The target is a PIN domain-containing protein from Acetobacteraceae.

Target sequence: MSGKVIFDTNFLTYFSDAAGGFDFKPVDEFDTLEDRFDLLMEQLAASAKEVIIPAPVLAEVLAAKHANEENILSIISNEANIKISDFDKRQGIEFGCMYRSISRGPENRNSFKFDMLILTCARVEGVRTIYTADRNLKKKAQALGIRAISFQDLERPHEQKMQNPDLFSSIN

Starting minibinder sequence: VPFAWYNLQRAGREVARVQSWLDMARAFLALHPGSDKADYARELIRRLERELERARREFERALREYLQ

Here is the predicted structure of the unmutated complex.
Amino acid sequence: MSGKVIFDTNFLTYFSDAAGGFDFKPVDEFDTLEDRFDLLMEQLAASAKEVIIPAPVLAEVLAAKHANEENILSIISNEANIKISDFDKRQGIEFGCMYRSISRGPENRNSFKFDMLILTCARVEGVRTIYTADRNLKKKAQALGIRAISFQDLERPHEQKMQNPDLFSSIN
Amino acid sequence: VPFAWYNLQRAGREVARVQSWLDMARAFLALHPGSDKADYARELIRRLERELERARREFERALREYLQ
């Protein structure tokens, strides 16, 4: 069975070319999120990974003020290795168990619940890697032994694309 | 084919990127034919033309995969 990964809201937003702010700081002038994300997609394809979207994540993306629902759903349905994971009875039971076992602390209750919905999906689907820019989710995932990778953590491609030929640098 | 939609977007971006650089190199040569960089610009144009042809073929391949 091929491995599974989860995209959180920010990664699904970026993948579907939806408008959003993306937490990424380039290391140098040749470093772009676009190049790192393209490499990620190549790596996921090469290793036959399936991308799981928790239904709450889909809901959050579609609830954005200017979301194009038809376009986003079309993109997801056209990707054979992207699946929506429904919040069903099995996930409901696991959520209750996980929620009782983990201390919320000072975190906002709704934010904590949302993170727990994603982590529940990861546990039920057997996901060991979550892609997210959310620091609270990242901490919780790591505490459960789930790898969490942010935009900043994405690998840079080894070869650089031609971005600004010397001619243009010299004449501008 | 995994991520067919995404691959089509990626291929389209590459065509646009190479075409933009090619347009700029051609504009430079048209405006400055006597520049000491004119031979370099001609070499760059030939390279960009080959890259554009390759990018367009890749776009056509990605489009076919997406439409399957």

Every structure and outcome here is a computer prediction, and none has been measured.

## Step 1: F3L

We begin with F3L, in the binder's opening loop. Phe3 lies against the target's Met41, Leu44, Ala45, Val51, Glu79 and Asn81, a largely hydrophobic pocket. The variant is predicted to bind far worse than the starting design, which remains the running best. No reliable pose emerges, so we can only infer that leucine is too small to replace the ring.

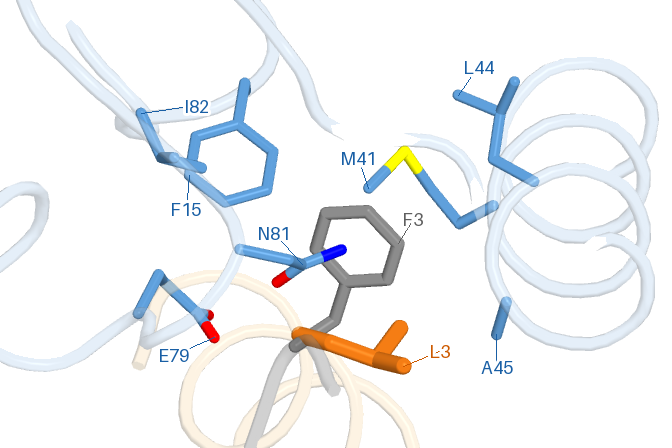
F3L overlaid on the earlier pose near Met41, Leu44 and Ile82, with the old side chain gray, the new one orange and target residues blue. Only one of the repeated predictions is pictured each time, with dashes for its possible hydrogen bonds; the discussion ignores those that don't recur across predictions.

## Step 2: F3M

F3M puts a flexible, sulfur-containing chain into that same pocket. It scores below the running best and is dropped. Again the binder's placement is uncertain. Methionine is hydrophobic, but may lack the flat, rigid shape this site favors.

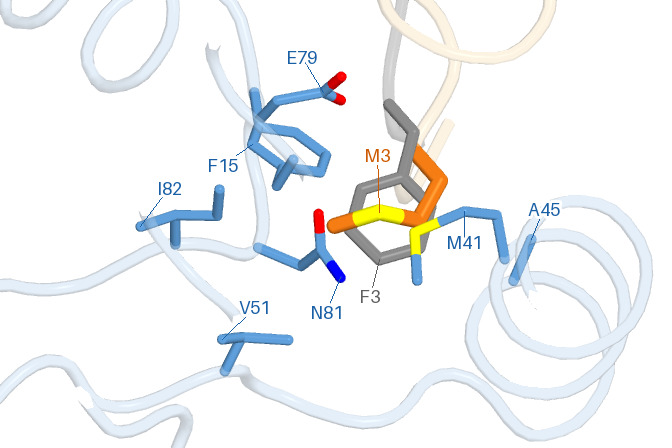
F3M with the target's Met41, Val51 and Ile82.

## Step 3: M24N

M24N changes a residue in the binder's first helix that touches the target's Phe168. Predicted binding improves, and this becomes the running best. Asn24 still touches Phe168, but its surroundings shift. The binder's Trp21 leaves Phe168 for the target's Met162, which binder Arg47 also reaches, and binder Arg17 approaches the like-charged target Lys161. Perhaps the smaller side chain lets this target loop settle differently, though the contacts give no clear explanation.

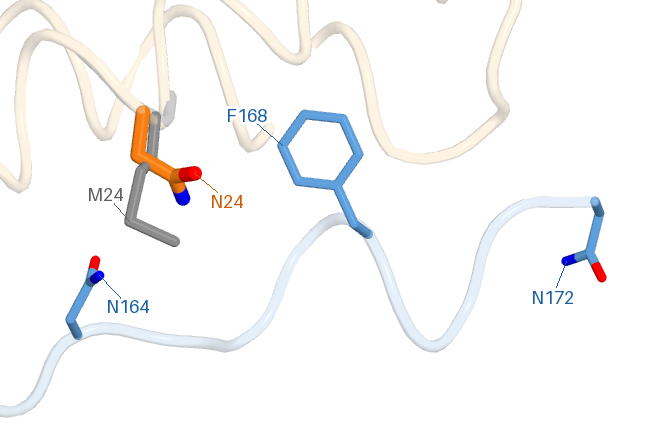
M24N beside the target's Asn164, Phe168 and Asn172.

## Step 4: R13E

Next, R13E reverses a charge on the first helix, where Arg13 forms salt bridges with the target's Glu34 and Asp38. The variant scores far below the running best, so arginine stays. Glu13 sits near Glu34, probably turning attraction into repulsion. Farther away, the binder's Trp5 loses its packing against the target's Phe15, Ser16 and Glu79.

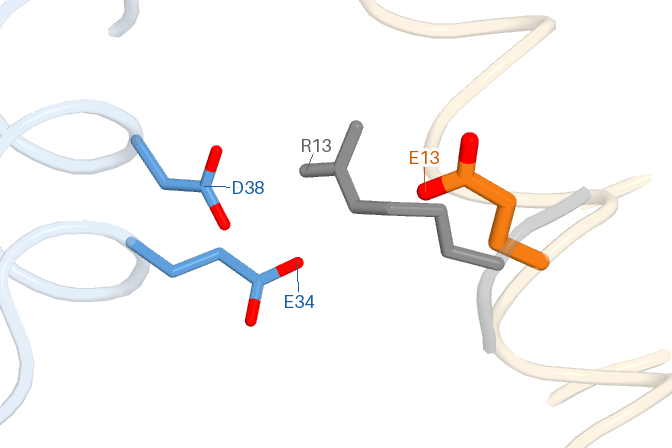
R13E with the target's Glu34 and Asp38.

## Step 5: F3L

Now F3L is applied to the design carrying Asn24, where Phe3 also reaches the target's Ile82. It is predicted to bind far worse than the running best and is discarded. This time we have a pose to inspect. Leu3 keeps the contacts with Met41, Leu44 and Ala45 but misses Val51 and Ile82, while binder Trp5 slips off the target's Phe15 and Ser16. The ring seems necessary to reach across the whole pocket.

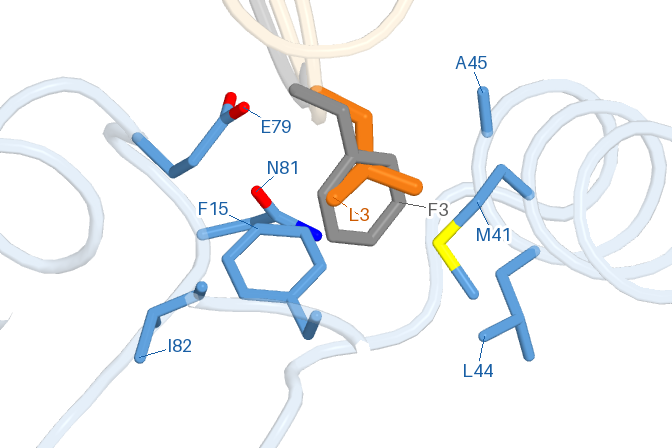
F3L among the target's Met41, Leu44, Ala45 and Ile82.

## Step 6: F3E

F3E places an acid where the binder's ring meets the target's Met41, Leu44 and Val51. Predicted binding falls far below that of the running best, and we keep Phe3. There is no trustworthy pose, but burying a carboxylate among hydrophobic groups would cost it its surrounding water with little in return.

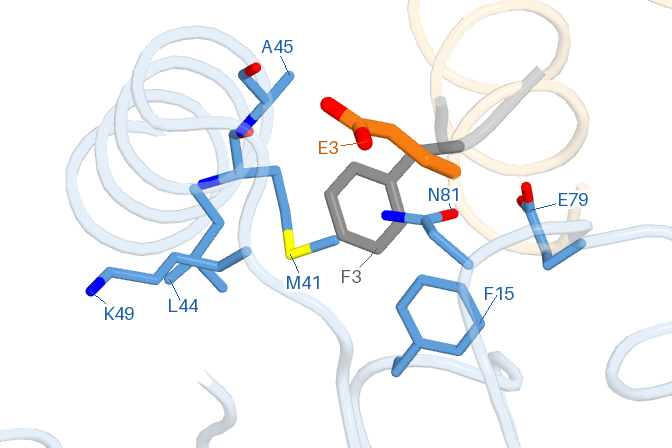
F3E overlaid on the earlier pose, near the target's Met41, Leu44 and Lys49.

## Step 7: Y6K/R13S

Y6K/R13S alters two residues of the first helix. Tyr6 rests on the target's Phe15, Phe37 and Met41 and hydrogen-bonds to Asp38, while Arg13 pairs with Glu34 and Asp38. The pair scores far below the running best and is set aside. The complex has no dependable arrangement. Losing either the aromatic packing or the salt bridges could be responsible, and we cannot separate the two.

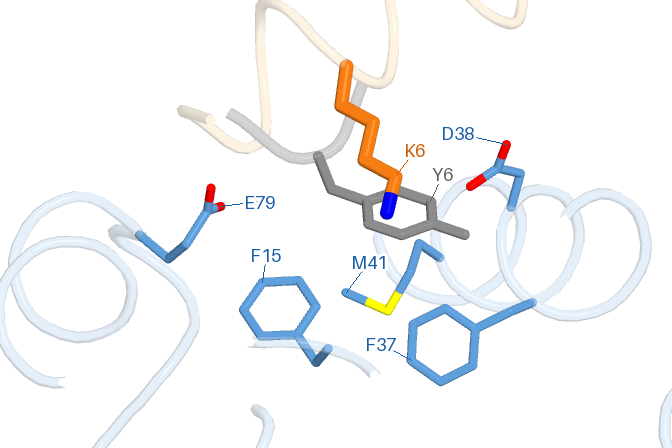
Y6K with the target's Phe15, Phe37, Asp38 and Met41.

## Step 8: R10E

The binder's Arg10 lies against the target's Asp38 and forms a salt bridge with Glu42. With R10E, the design is predicted to bind far worse, leaving the running best unchanged. Glu10 still touches Asp38, but now acid faces acid. As at position 13, the likely lesson is that this face of the target repels negative charge.

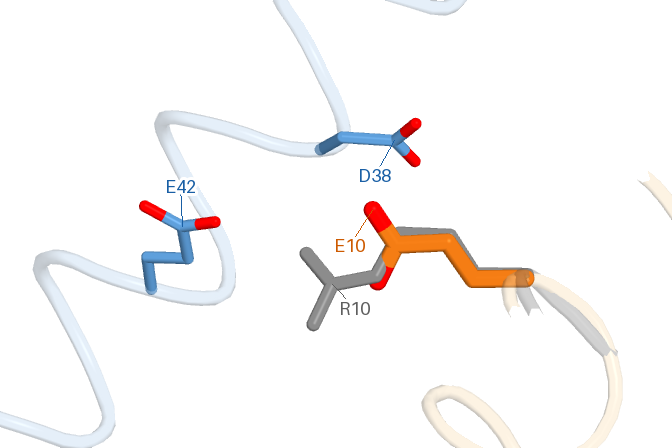
R10E facing the target's Asp38 and Glu42.

## Step 9: W5Y/A27V

W5Y/A27V changes opposite ends of the first helix. Trp5 covers the target's Phe15, Ser16, Ile75 and Glu79, whereas Ala27 only grazes Phe168. This variant lands far below the running best in score, and neither mutation is kept. Tyr5 gives up all those contacts and touches only the target's Asn78, while Val27 remains peripheral. The loss of tryptophan's broad ring is the likelier cause, although it is not tested alone.

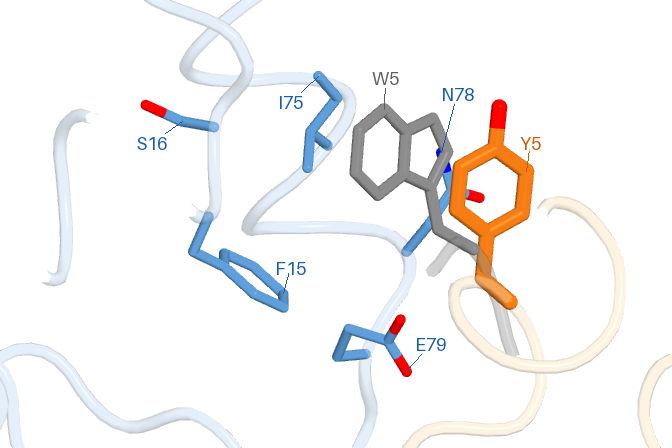
W5Y near the target's Phe15, Ser16, Ile75 and Asn78.

## Step 10: F3D

F3D substitutes a short acid for the ring that spans the target's pocket from Met41 to Ile82. Against the running best, it is predicted to bind far worse, so Phe3 remains. No convincing pose is found. Aspartate presumably combines two problems, too little bulk and a charge in oily surroundings.

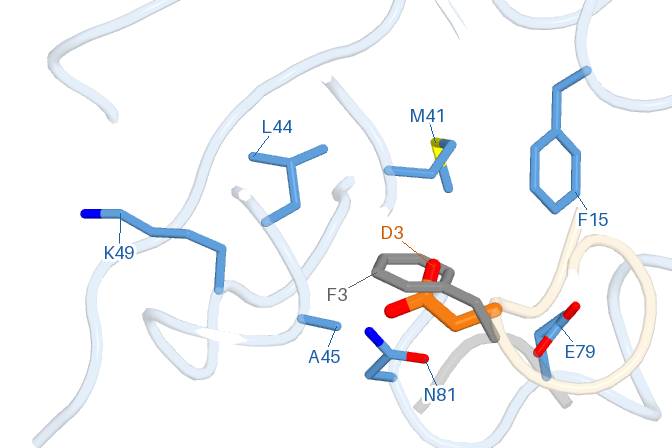
F3D overlaid on the earlier pose, near the target's Met41, Leu44 and Lys49.

## Step 11: P2S/R13H

In P2S/R13H, the binder's Pro2 starts out touching the target's Ala45, and Arg13 bridges Glu34 and Asp38. The result scores below the running best and goes no further. Ser2 makes a backbone hydrogen bond to the target's Asn81, but binder Phe3 loses its own to Glu79 and Asn81. His13, shorter and mostly uncharged, makes no lasting contact. Either mutation could account for the drop.

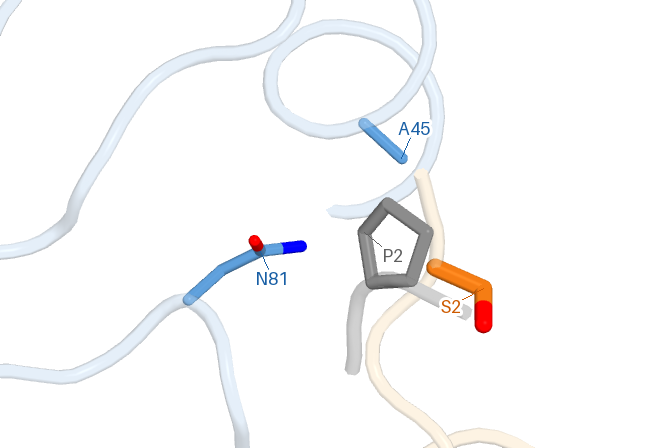
P2S with the target's Ala45 and Asn81.

## Step 12: W21F

W21F shrinks an aromatic residue on the first helix that lies along the target's Met162, Gln163 and Asn164. The variant is predicted to bind better and takes over as the running best. Phe21 keeps all three contacts, and the binder's Arg17 now packs against the target's Lys161. A smaller ring may let this loop sit more comfortably against the helix.

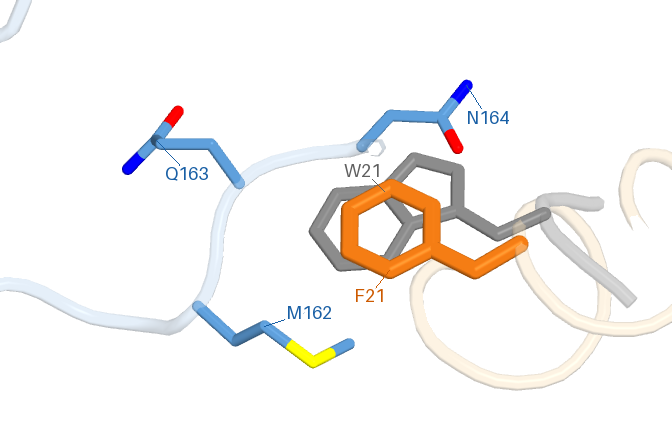
W21F along the target's Met162, Gln163 and Asn164.

## Step 13: H32L/E51F

H32L/E51F makes two binder positions more hydrophobic. His32, in the loop between the helices, touches the target's Phe168 and Ile171, and Glu51, on the second helix, just brushes Met162. Together they score below the running best, and both are dropped. Phe51 gains packing on Met162, while Leu32 keeps Ile171 but loses Phe168. That loss may outweigh the gain, but the individual effects are unknown.

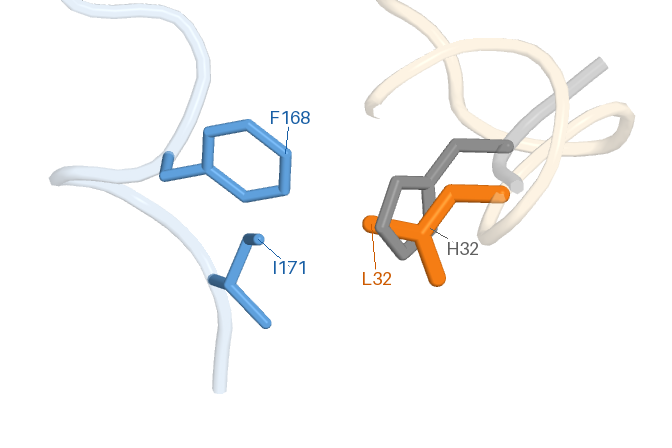
H32L beside the target's Phe168 and Ile171.

## Step 14: A4P/R10K

Now consider A4P/R10K. Ala4, at the start of the first helix, makes a backbone hydrogen bond to the target's Glu79, and Arg10 touches Asp38 and pairs with Glu42. This combination scores above the running best and replaces it. Pro4 packs on Glu79, and the backbone bonds to the target move from binder Phe3 and Ala4 to Pro2, which now pairs with the backbone of Ala80 and Asn81. Lys10 loses the salt bridge but keeps a positive charge beside Asp38. Proline may stiffen this segment in a useful shape, though we cannot credit either mutation alone.

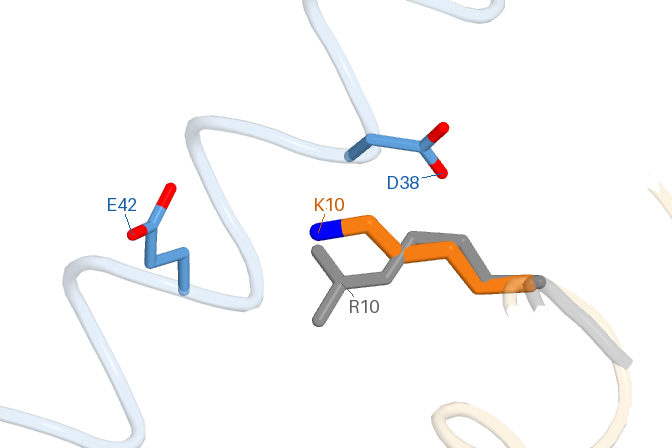
R10K with the target's Asp38 and Glu42.

## Step 15: L44R

L44R changes the binder's Leu44, on the second helix, which rests on the target's Pro165. Predicted binding is worse than for the running best, so leucine stays. Arg44 only skims the target's Met162, Asn164 and Pro165, and binder Phe21 loses Gln163. A snug hydrophobic contact appears to have been traded for a charge with no partner.

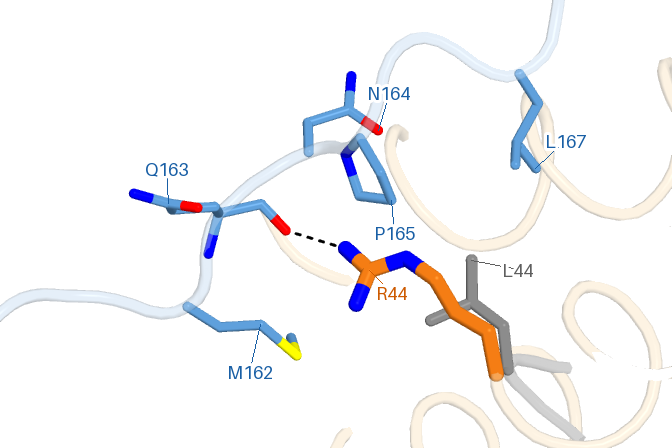
L44R near the target's Met162, Asn164 and Pro165.

## Step 16: F3Y/F21W

F3Y/F21W adds a hydroxyl to the ring in the target's Met41 pocket and restores tryptophan where Phe21 touches Gln163 and Asn164. The variant scores below the running best and is not retained. Tyr3 keeps the pocket packing and hydrogen-bonds to the backbone of the target's Lys49. Trp21 reaches Met162, but binder Leu48 loses that residue and binder Arg17 stops packing on Lys161. Since phenylalanine outscored tryptophan in step 12, position 21 may explain the decline, leaving tyrosine's effect unresolved.

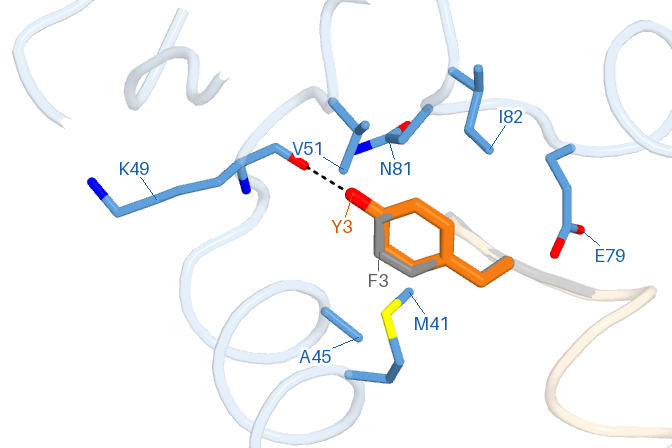
F3Y with the target's Met41, Lys49, Val51 and Ile82.

## Step 17: L48Y

L48Y enlarges a residue on the binder's second helix that touches the target's Met162. It is predicted to bind about as well as the running best, which we keep. Tyr48 holds on to Met162 and adds a hydrogen bond to the target's Asn164, and a few neighboring contacts appear. These additions bring no clear gain, perhaps because an exposed hydrogen bond merely replaces one to water.

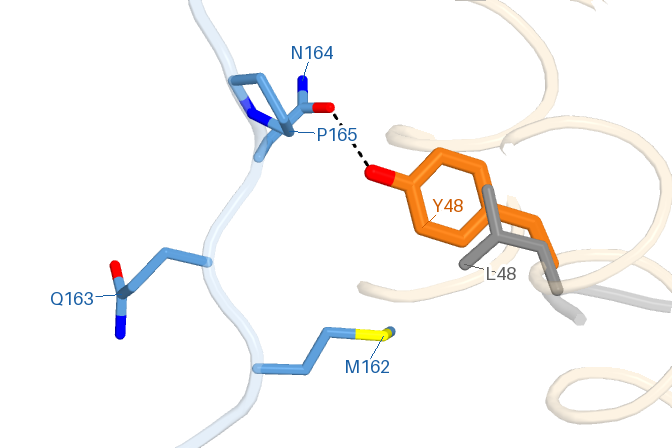
L48Y beside the target's Met162 and Asn164.

## What the predictions favor

The overall best design comes from step 14 and carries A4P/R10K/W21F/M24N. It is predicted to bind far better than the starting design, with a confidently modelled interface.

Final sequence: VPFPWYNLQKAGREVARVQSFLDNARAFLALHPGSDKADYARELIRRLERELERARREFERALREYLQ

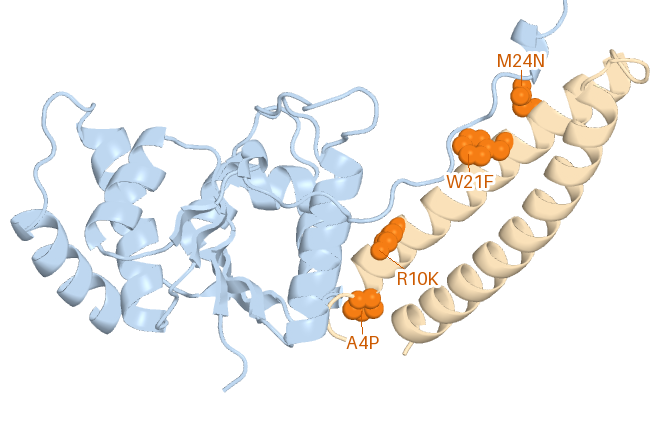
The final complex, with the target pale blue, the binder pale orange and side chains that differ from the start as orange spheres.

The predictions favor an aromatic anchor near the binder's N-terminus. Phe3 fills the target pocket formed by Met41, Leu44, Ala45, Val51 and Ile82, where leucine, methionine and both acids score lower. Binder Trp5 and Tyr6 extend the packing over the target's Phe15, Ile75 and Phe37. Both look worth keeping, though each was replaced only alongside another mutation. Prolines at binder positions 2 and 4 suit this segment.

Opposite the target's acidic Glu34, Asp38 and Glu42, the predictions favor positive charge, with arginine at binder position 13 and lysine or arginine at 10. Glutamate at either is strongly disfavored.

Along the target's C-terminal stretch, from Met162 to Ile171, the favored binder has phenylalanine rather than tryptophan at 21, asparagine rather than methionine at 24, and leucine rather than arginine at 44. Extra bulk brings no clear predicted benefit here. Above all, avoid shrinking the aromatic anchor, putting a charge in its pocket, or facing the target's acids with more acid.